# Mutating a helical minibinder against a SWIM-type domain

The target, a SWIM-type domain-containing protein from Betaproteobacteria (possibly a single domain of it): METIQFSVQGSAAVPYEVTFIRDEDGLIAVCTCSAGTMGASCKHRVSIFEGNRADIVSANIEQVATVASWLSDSPIAACLDEITVAERELERAKKQVSAAKKRLGAVMAGKQ

The starting minibinder, 79 residues long: SFARFLRRSYTRAVHLRQSPSEADRRRALALARRGHAALKELLRRFPGGGLTREQRRLARVFAEAFSALIEKSEREMAQ

Backbone model:
């Protein structure tokens, strides 16, 4: 069992503890922020998986690369990829709405 | 649920440890020790011990998290 822990500055005055645990059964990530405590995802864990070191206030910033390496082929990586695909679809839909609104504005303003 | 109970218990211990009050920090250590001991006993009882495979894995994960919290707290109090 391998454990890497970071202190991460978030919105609260006191840092959150973000813990990554890897064993033969896979990868687990826990965070003491409100979302993490309630069982939801949070940016504190996701940002570290993305290699972001900006908000880490513990001395072990170099270990971000190790944690990011644990992500490969994990169920967490699959979920993150699924979110990325869904966000691309959302962005396409937003662009379609914006284009339709521009077309409507032109028609209402006297056409052509 | 078992997962929610563990998350809330661990988070409470972590937050209490971060208090400026020495009394609160001692309470946090006591909570972490009780949580760790309870999880170790649950895991020792039987293979399967009335827990699913997932529940046993979570118990191991949080026992490790509580252990790390205890070690950090003990180092800080020794300084």
């Amino acid at each position: 069992m391998e454990t890497i822990q970071f202190s991460v500055q978030g919105s609260a005055a006191v840092p959150y503890e973000v813990t990554f645990i890897r064993d033969e059964d896979g990868l687990i990530a826990v965070c003491t922020c409100s979302a993490g405590t309630m069982g939801a995802s949070c940016k504190h864990r996701v940002s570290i998986f993305e290699g972001n070191r900006a908000d880490i206030v513990s001395a072990n910033i170099e270990q971000v690369a190790t944690v990011a390496s644990w992500l490969s082929d994990s169920p967490i990586a699959a979920c993150l990829d699924e979110i990325t695909v869904a966000e691309r679809e959302l962005e396409r839909a937003k662009k379609q709405v914006s284009a339709a609104k521009k077309r409507l504005g032109a028609v209402m303003a006297g056409k052509q | 649920s078992f997962a929610r109970f563990l998350r809330r218990s661990y988070t409470r211990a972590v937050h209490l440890r971060q208090s400026p009050s020495e009394a609160d920090r001692r309470r946090a250590l006591a909570l972490a020790r009780r949580g760790h001991a309870a999880l170790k006993e649950l895991l020792r009882r039987f293979p399967g011990g009335g827990l699913t495979r997932e529940q046993r894995r979570l118990a191991r994960v949080f026992a490790e998290a509580f252990s790390a919290l205890i070690e950090k707290s003990e180092r800080e109090m020794a300084q």

The site spans a set of target strands and their surroundings. The strands carry hydrophobic Ile21, Ile28 and Val30 along with polar Thr3, Gln5, Glu17 and Thr19. Loops supply Thr32 and the acidic pair Asp23 and Asp25, while Gly36 to Met38 are helical. The binder meets this surface with helices 1 and 3.

All structures and binding outcomes here are computed predictions, and none comes from an experiment. Each mutant is made from and compared with the reference, the best design so far, which at first is the starting sequence.

## 1. Gln18Ile

Gln18Ile, in helix 1, is predicted to diminish binding. The glutamine rests against target Val14 and hydrogen-bonds to the backbone of target Pro15. The mutant cannot be placed reliably on the target, but a branched, nonpolar side chain may be a poor match for this loop.

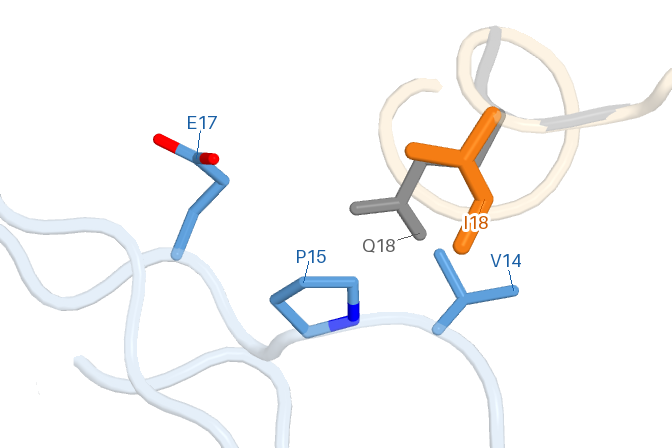
Gln18Ile laid onto the reference pose, with the old side chain gray, the new one orange, and target Val14, Pro15 and Glu17 blue. Dashes in these pictures mark polar contacts in a single prediction; only those that persist from model to model count as bonds in the text.

## 2. Arg57Leu

Arg57Leu, in helix 3, ranks lower than the reference. The arginine forms a salt bridge with target Asp23, hydrogen-bonds to the Gly26 backbone and lies against Asp25 and Ile28. The mutant's binding mode is uncertain, though losing a positive charge beside an acidic loop is a plausible cost.

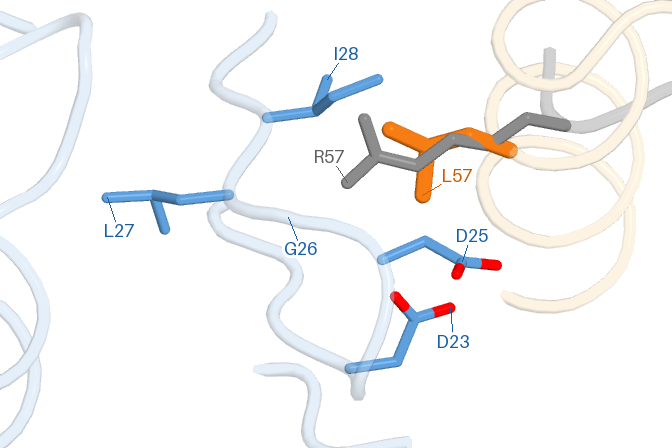
Arg57Leu with target Asp23, Asp25, Gly26 and Ile28.

## 3. Val61Leu

The predicted effect of Val61Leu is negative. This helix 3 valine nestles against target Ile21 and Ile28. Leucine is also hydrophobic, but it is longer and branches farther from the backbone. Shape may therefore be the problem, although no dependable model of the mutant complex confirms it.

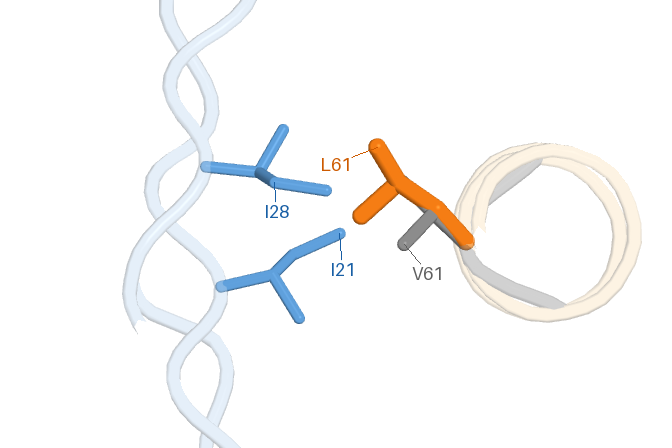
Val61Leu laid onto the reference pose, beside target Ile21 and Ile28.

## 4. Tyr10Phe

Tyr10Phe underperforms in silico. From helix 1, the tyrosine hydrogen-bonds to target Gln5 and leans on Thr32. Phenylalanine keeps the ring without the hydroxyl, and its contacts are unresolved. A wholly nonpolar ring may suit these polar neighbors less well.

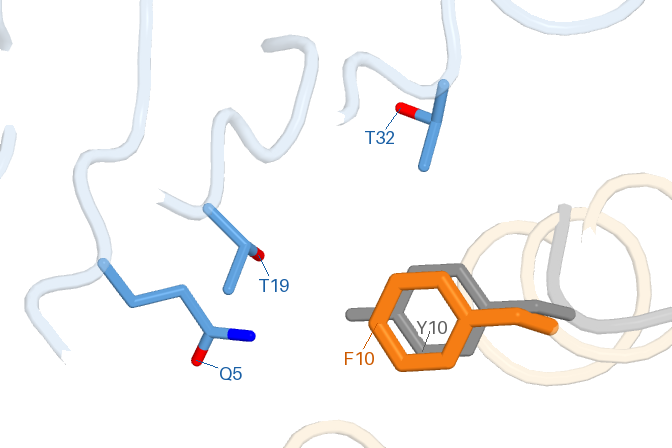
Tyr10Phe with target Gln5, Thr19 and Thr32.

## 5. Phe62Ser

Phe62Ser, in helix 3, is expected to hurt binding. The phenylalanine only grazes target Val30, and the mutant has no trustworthy placement, so contacts explain little. The large ring may support the binder's own fold in a way that serine cannot.

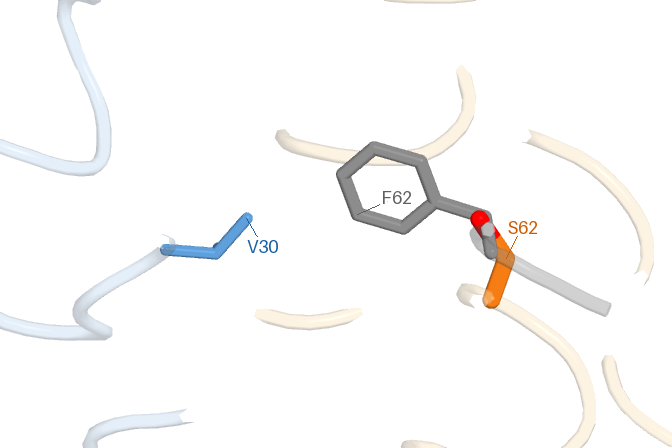
Phe62Ser beside target Val30.

## 6. Val14His

The binder mutation Val14His ranks lower. The valine, in helix 1, sits against target Glu17 and Thr32. Where histidine would settle is unclear, but its ring may be too bulky for a space that suits a compact side chain.

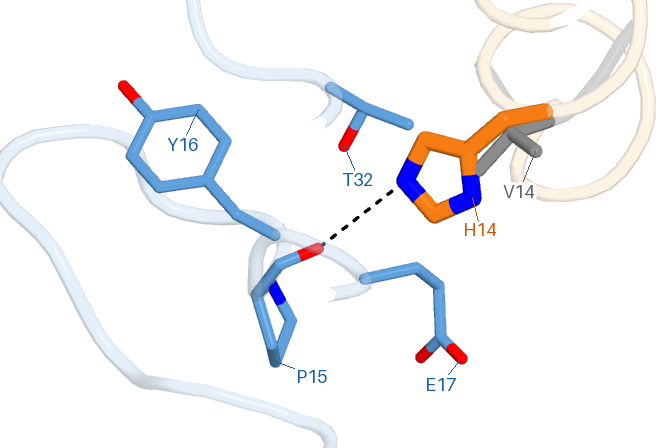
Binder Val14His with target Pro15, Tyr16, Glu17 and Thr32.

## 7. Arg7Gln

Arg7Gln leaves predicted binding about the same and is not kept. In helix 1, the arginine touches target Thr37 and Gly39 and hydrogen-bonds to the Thr37 backbone. Glutamine instead touches Val30 and bonds to the Gly36 backbone. Elsewhere, among other shifts, binder Lys72 loses its salt bridge to target Glu17, while binder Arg60 gains one to Asp23. The exchanges appear to balance.

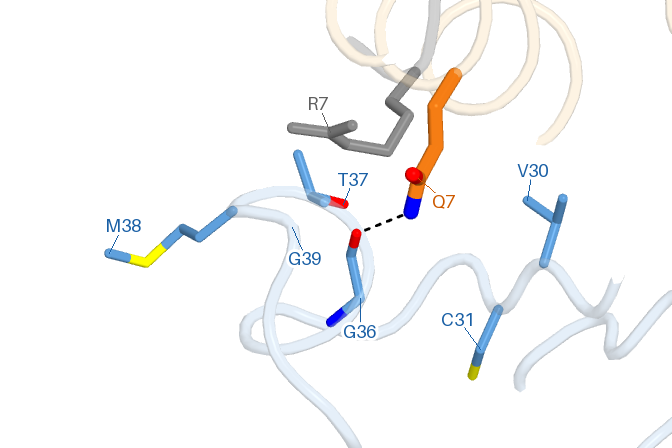
Arg7Gln with target Val30, Gly36, Thr37 and Gly39.

## 8. Gln18His

Gln18His ranks about level with the reference, which stays in place. Histidine keeps the contact with target Val14 but not the hydrogen bond to Pro15, and binder His15 loses its bond to the target Thr32 backbone. Set beside the isoleucine mutant, this suggests that polarity or shape matters more at position 18 than that particular hydrogen bond.

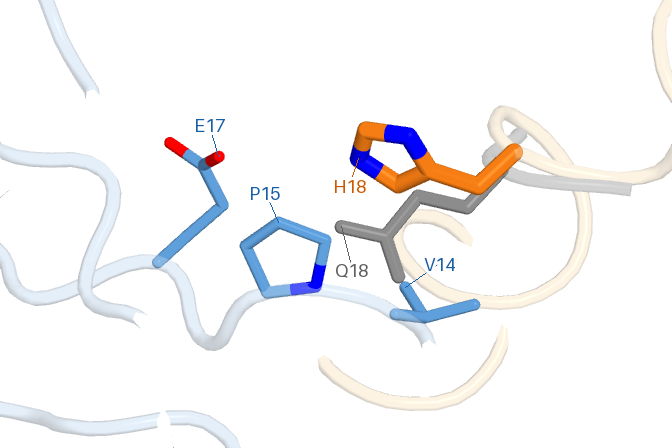
Gln18His with target Val14, Pro15 and Glu17.

## 9. Arg8Ile

Arg8Ile is predicted to boost binding, and the mutant becomes the reference. This helix 1 position is peripheral: arginine brushes target Thr37 and Met38, and isoleucine brushes only Thr37. These contacts do not explain the gain. Binder Phe62 now rests more fully on target Val30, so a subtle reseating of the binder may contribute.

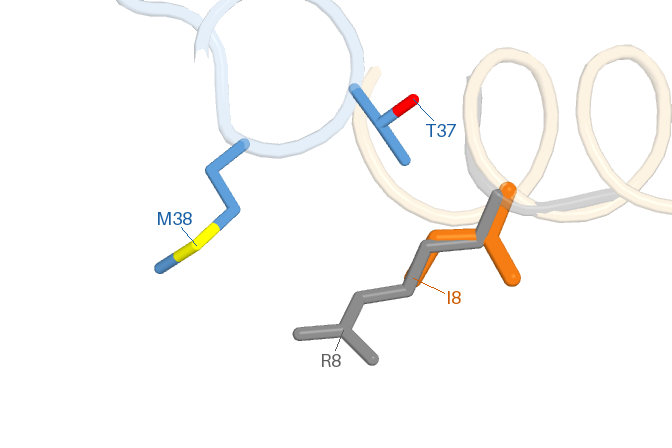
Arg8Ile beside target Thr37 and Met38.

## 10. Lys72Tyr

Lys72Tyr ranks far lower than the new reference. The lysine, in helix 3, forms a salt bridge with target Glu17, whereas the mutant yields no credible arrangement of the complex. Exchanging a flexible cation for a bulky neutral ring probably forfeits that attraction and may add crowding.

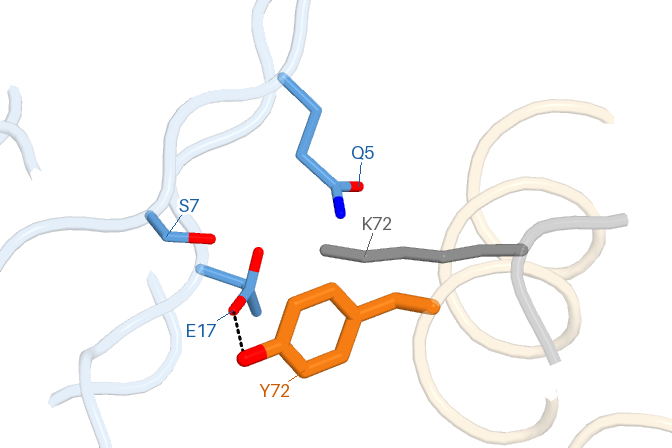
Lys72Tyr with target Gln5, Ser7 and Glu17.

## 11. Arg57Thr

Arg57Thr has a negative predicted effect. In the reference, arginine still pairs with target Asp23, bonds to the Gly26 backbone and contacts Asp25 and Ile28. Threonine's contacts cannot be assigned. Since both a polar and a nonpolar replacement fall short, arginine's charge and reach are the likely assets.

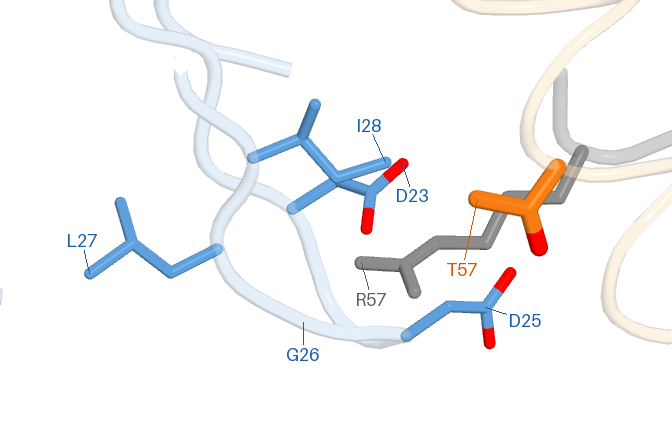
Arg57Thr with target Asp23, Asp25, Gly26 and Ile28.

## 12. Tyr10Leu

Tyr10Leu underperforms by a wide margin in silico. In this reference the tyrosine lies against target Val30 and Thr32 and hydrogen-bonds to Gln5. The mutant complex is too uncertain to interpret, but leucine lacks both the flat ring and the polar group, and each loss may count.

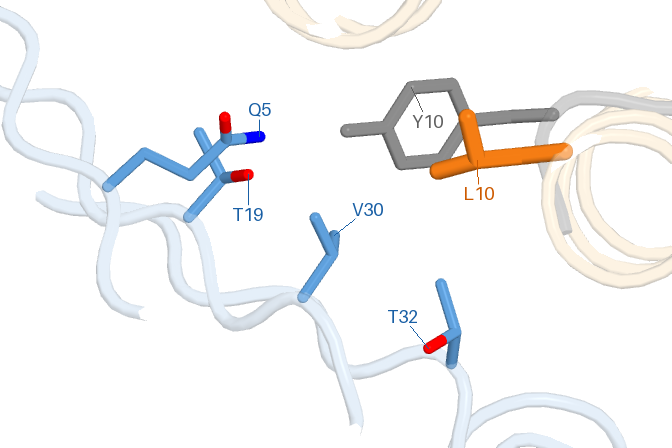
Tyr10Leu with target Gln5, Thr19, Val30 and Thr32.

## 13. Ala68Ile

Ala68Ile is predicted to boost binding greatly and joins Arg8Ile in the reference. The alanine, in helix 3, makes no consistent contact with the target, while isoleucine just reaches target Thr3 and Gln5. The larger side chain may fill a gap over the strand, though such light contact does not fully explain so large a gain.

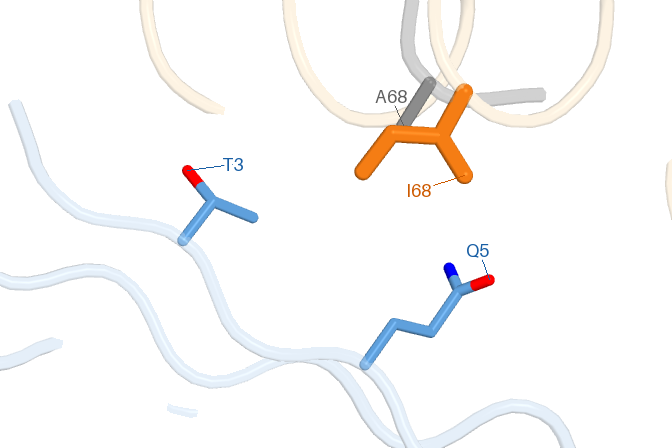
Ala68Ile beside target Thr3 and Gln5.

## 14. Glu64Ala

The predicted effect of Glu64Ala is neutral, and the glutamate is retained. From helix 3 it contacts target Met1, Thr3 and Ile21 and hydrogen-bonds to Thr3, whereas alanine merely skims Met1 and Thr3. In possible compensation, binder Arg60 gains a salt bridge to target Asp23, and binder Ile68 settles against target Gln5. A well-connected side chain can thus be dispensable.

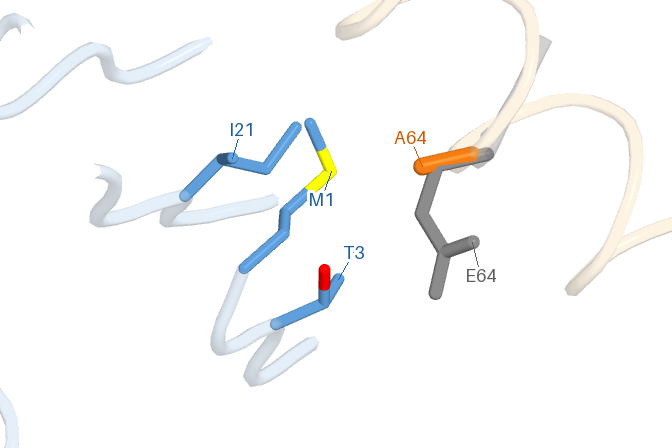
Glu64Ala with target Met1, Thr3 and Ile21.

## 15. Ala65Leu

Ala65Leu outperforms the reference in silico and is carried forward. Alanine at this helix 3 position has no lasting target contact, but leucine reaches target Thr19 and Val30. Covering more nonpolar surface on the strands probably outweighs the contact lost between binder Val61 and target Ile28.

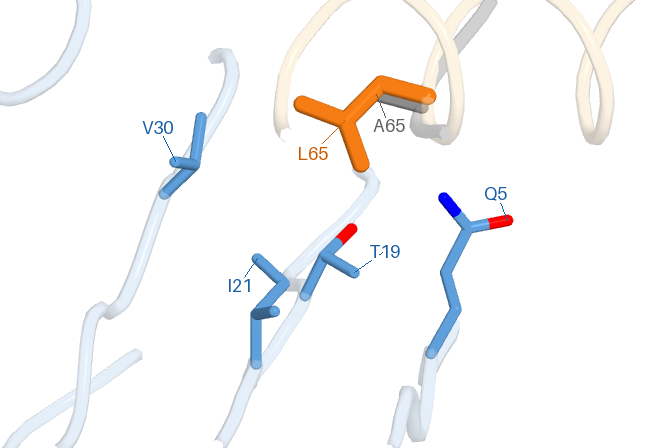
Ala65Leu with target Gln5, Thr19, Ile21 and Val30.

## 16. Tyr10Trp

Tyr10Trp is expected to hurt binding. Tryptophan keeps the contact with target Thr32 and adds Val30, but drops the hydrogen bond to Gln5. Binder Phe62 and Leu65 both lose their hold on target Val30, and binder Ile68 replaces Glu64 against target Thr3. The larger ring seems to gain its contact at the expense of helix 3.

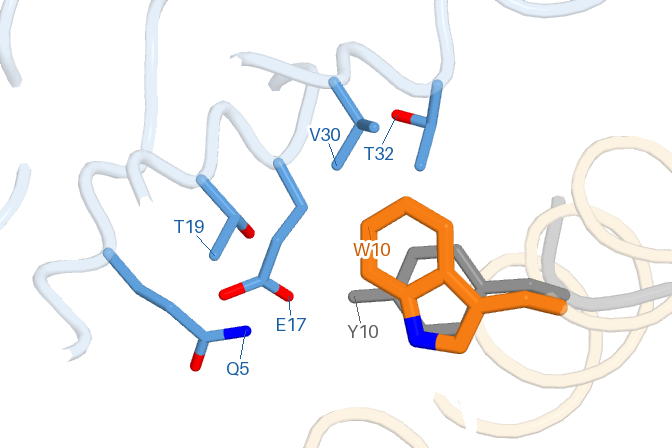
Tyr10Trp with target Gln5, Val30 and Thr32.

## 17. Leu65Trp

Leu65Trp is predicted to diminish binding sharply. Tryptophan touches target Thr19 and Val30, as leucine does, and also Ile21. However, binder Arg7, Phe62 and Glu64 lose their close fit against target Thr37, Val30 and Thr3, respectively. Alanine appears too small for this space, and tryptophan large enough to disturb the wider interface.

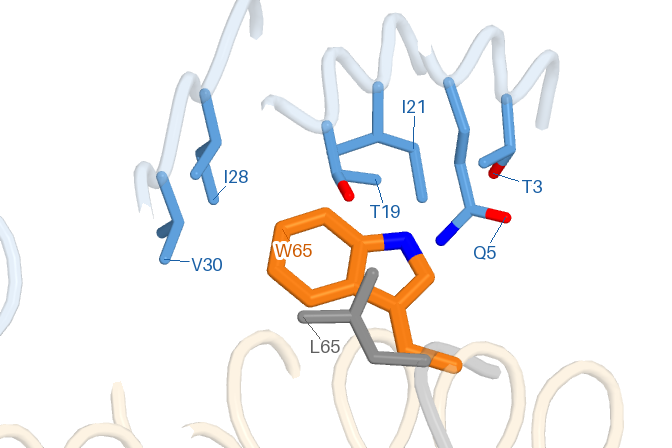
Leu65Trp with target Thr19, Ile21 and Val30.

## 18. Tyr10His

Tyr10His performs on a par with the reference in silico and is not adopted. Histidine lacks the hydrogen bond to target Gln5 and only grazes Thr32, while binder Arg7 gains contact with target Gly39. That hydrogen bond therefore looks optional. A polar aromatic ring of moderate size best describes what this position accepts.

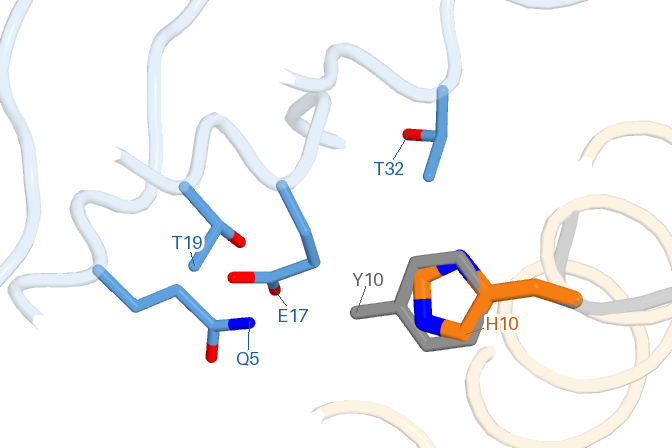
Tyr10His with target Gln5, Glu17, Thr19 and Thr32.

## 19. Arg4Ala

Arg4Ala ranks about the same, so the reference stands. The arginine, early in helix 1, lies against target Met38, and alanine makes no stable contact. Binder Arg7 and Arg57 gain close contacts with target Gly39 and Asp23, respectively, so the loss appears minor or offset.

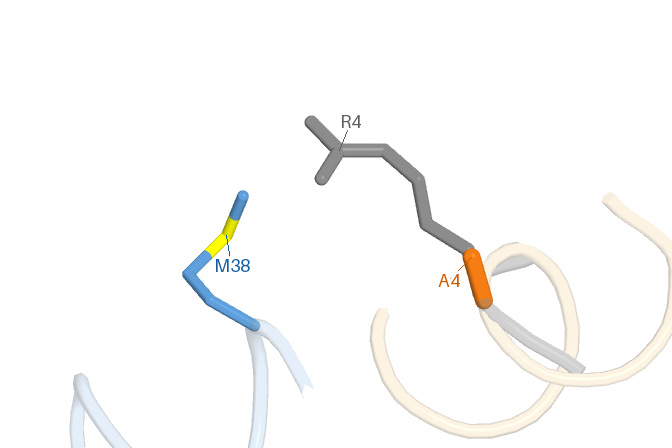
Arg4Ala beside target Met38.

## What the target wants from a binder

The best design carries Arg8Ile, Ala65Leu and Ala68Ile. It ranks far higher than the start, and its interface is modelled with confidence.

Its sequence: SFARFLRISYTRAVHLRQSPSEADRRRALALARRGHAALKELLRRFPGGGLTREQRRLARVFAELFSILIEKSEREMAQ

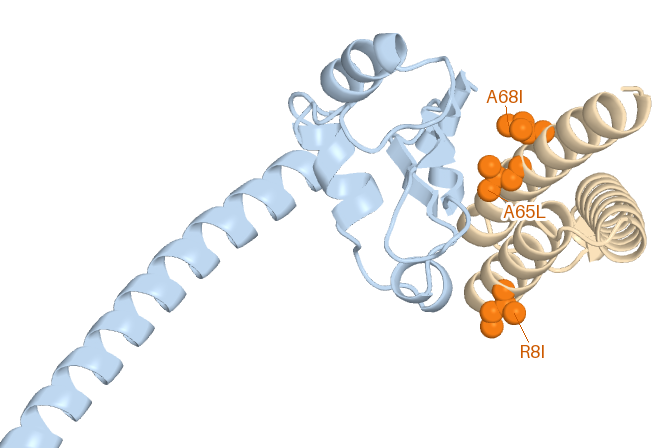
The final complex, with the target pale blue, the binder pale orange, and the side chains from Arg8Ile, Ala65Leu and Ala68Ile as orange spheres.

The predictions favor aliphatic side chains of well-matched size where helix 3 faces the target strands: Val61 on target Ile21, Leu65 on target Thr19 and Val30, and Ile68 near target Thr3 and Gln5. Binder Phe62 adds a ring against target Val30. Long, positively charged side chains are favored on either side of this group, with Arg57 at target Asp23 and Lys72 at target Glu17.

On helix 1, they favor tyrosine or histidine at position 10, compact valine at 14, glutamine or histidine at 18, and isoleucine over arginine at 8. Positions 4, 7 and 64 each tolerate the one replacement tried.

They disfavor removing the charge at 57 or 72, placing a nonpolar side chain at 10 or 18, and shrinking Phe62 to serine. They also disfavor excess bulk, whether histidine at 14, leucine at 61 or tryptophan at 10 or 65. At the positions tried, added size is expected to help where an alanine falls short of the target, provided the rest of the interface can stay seated.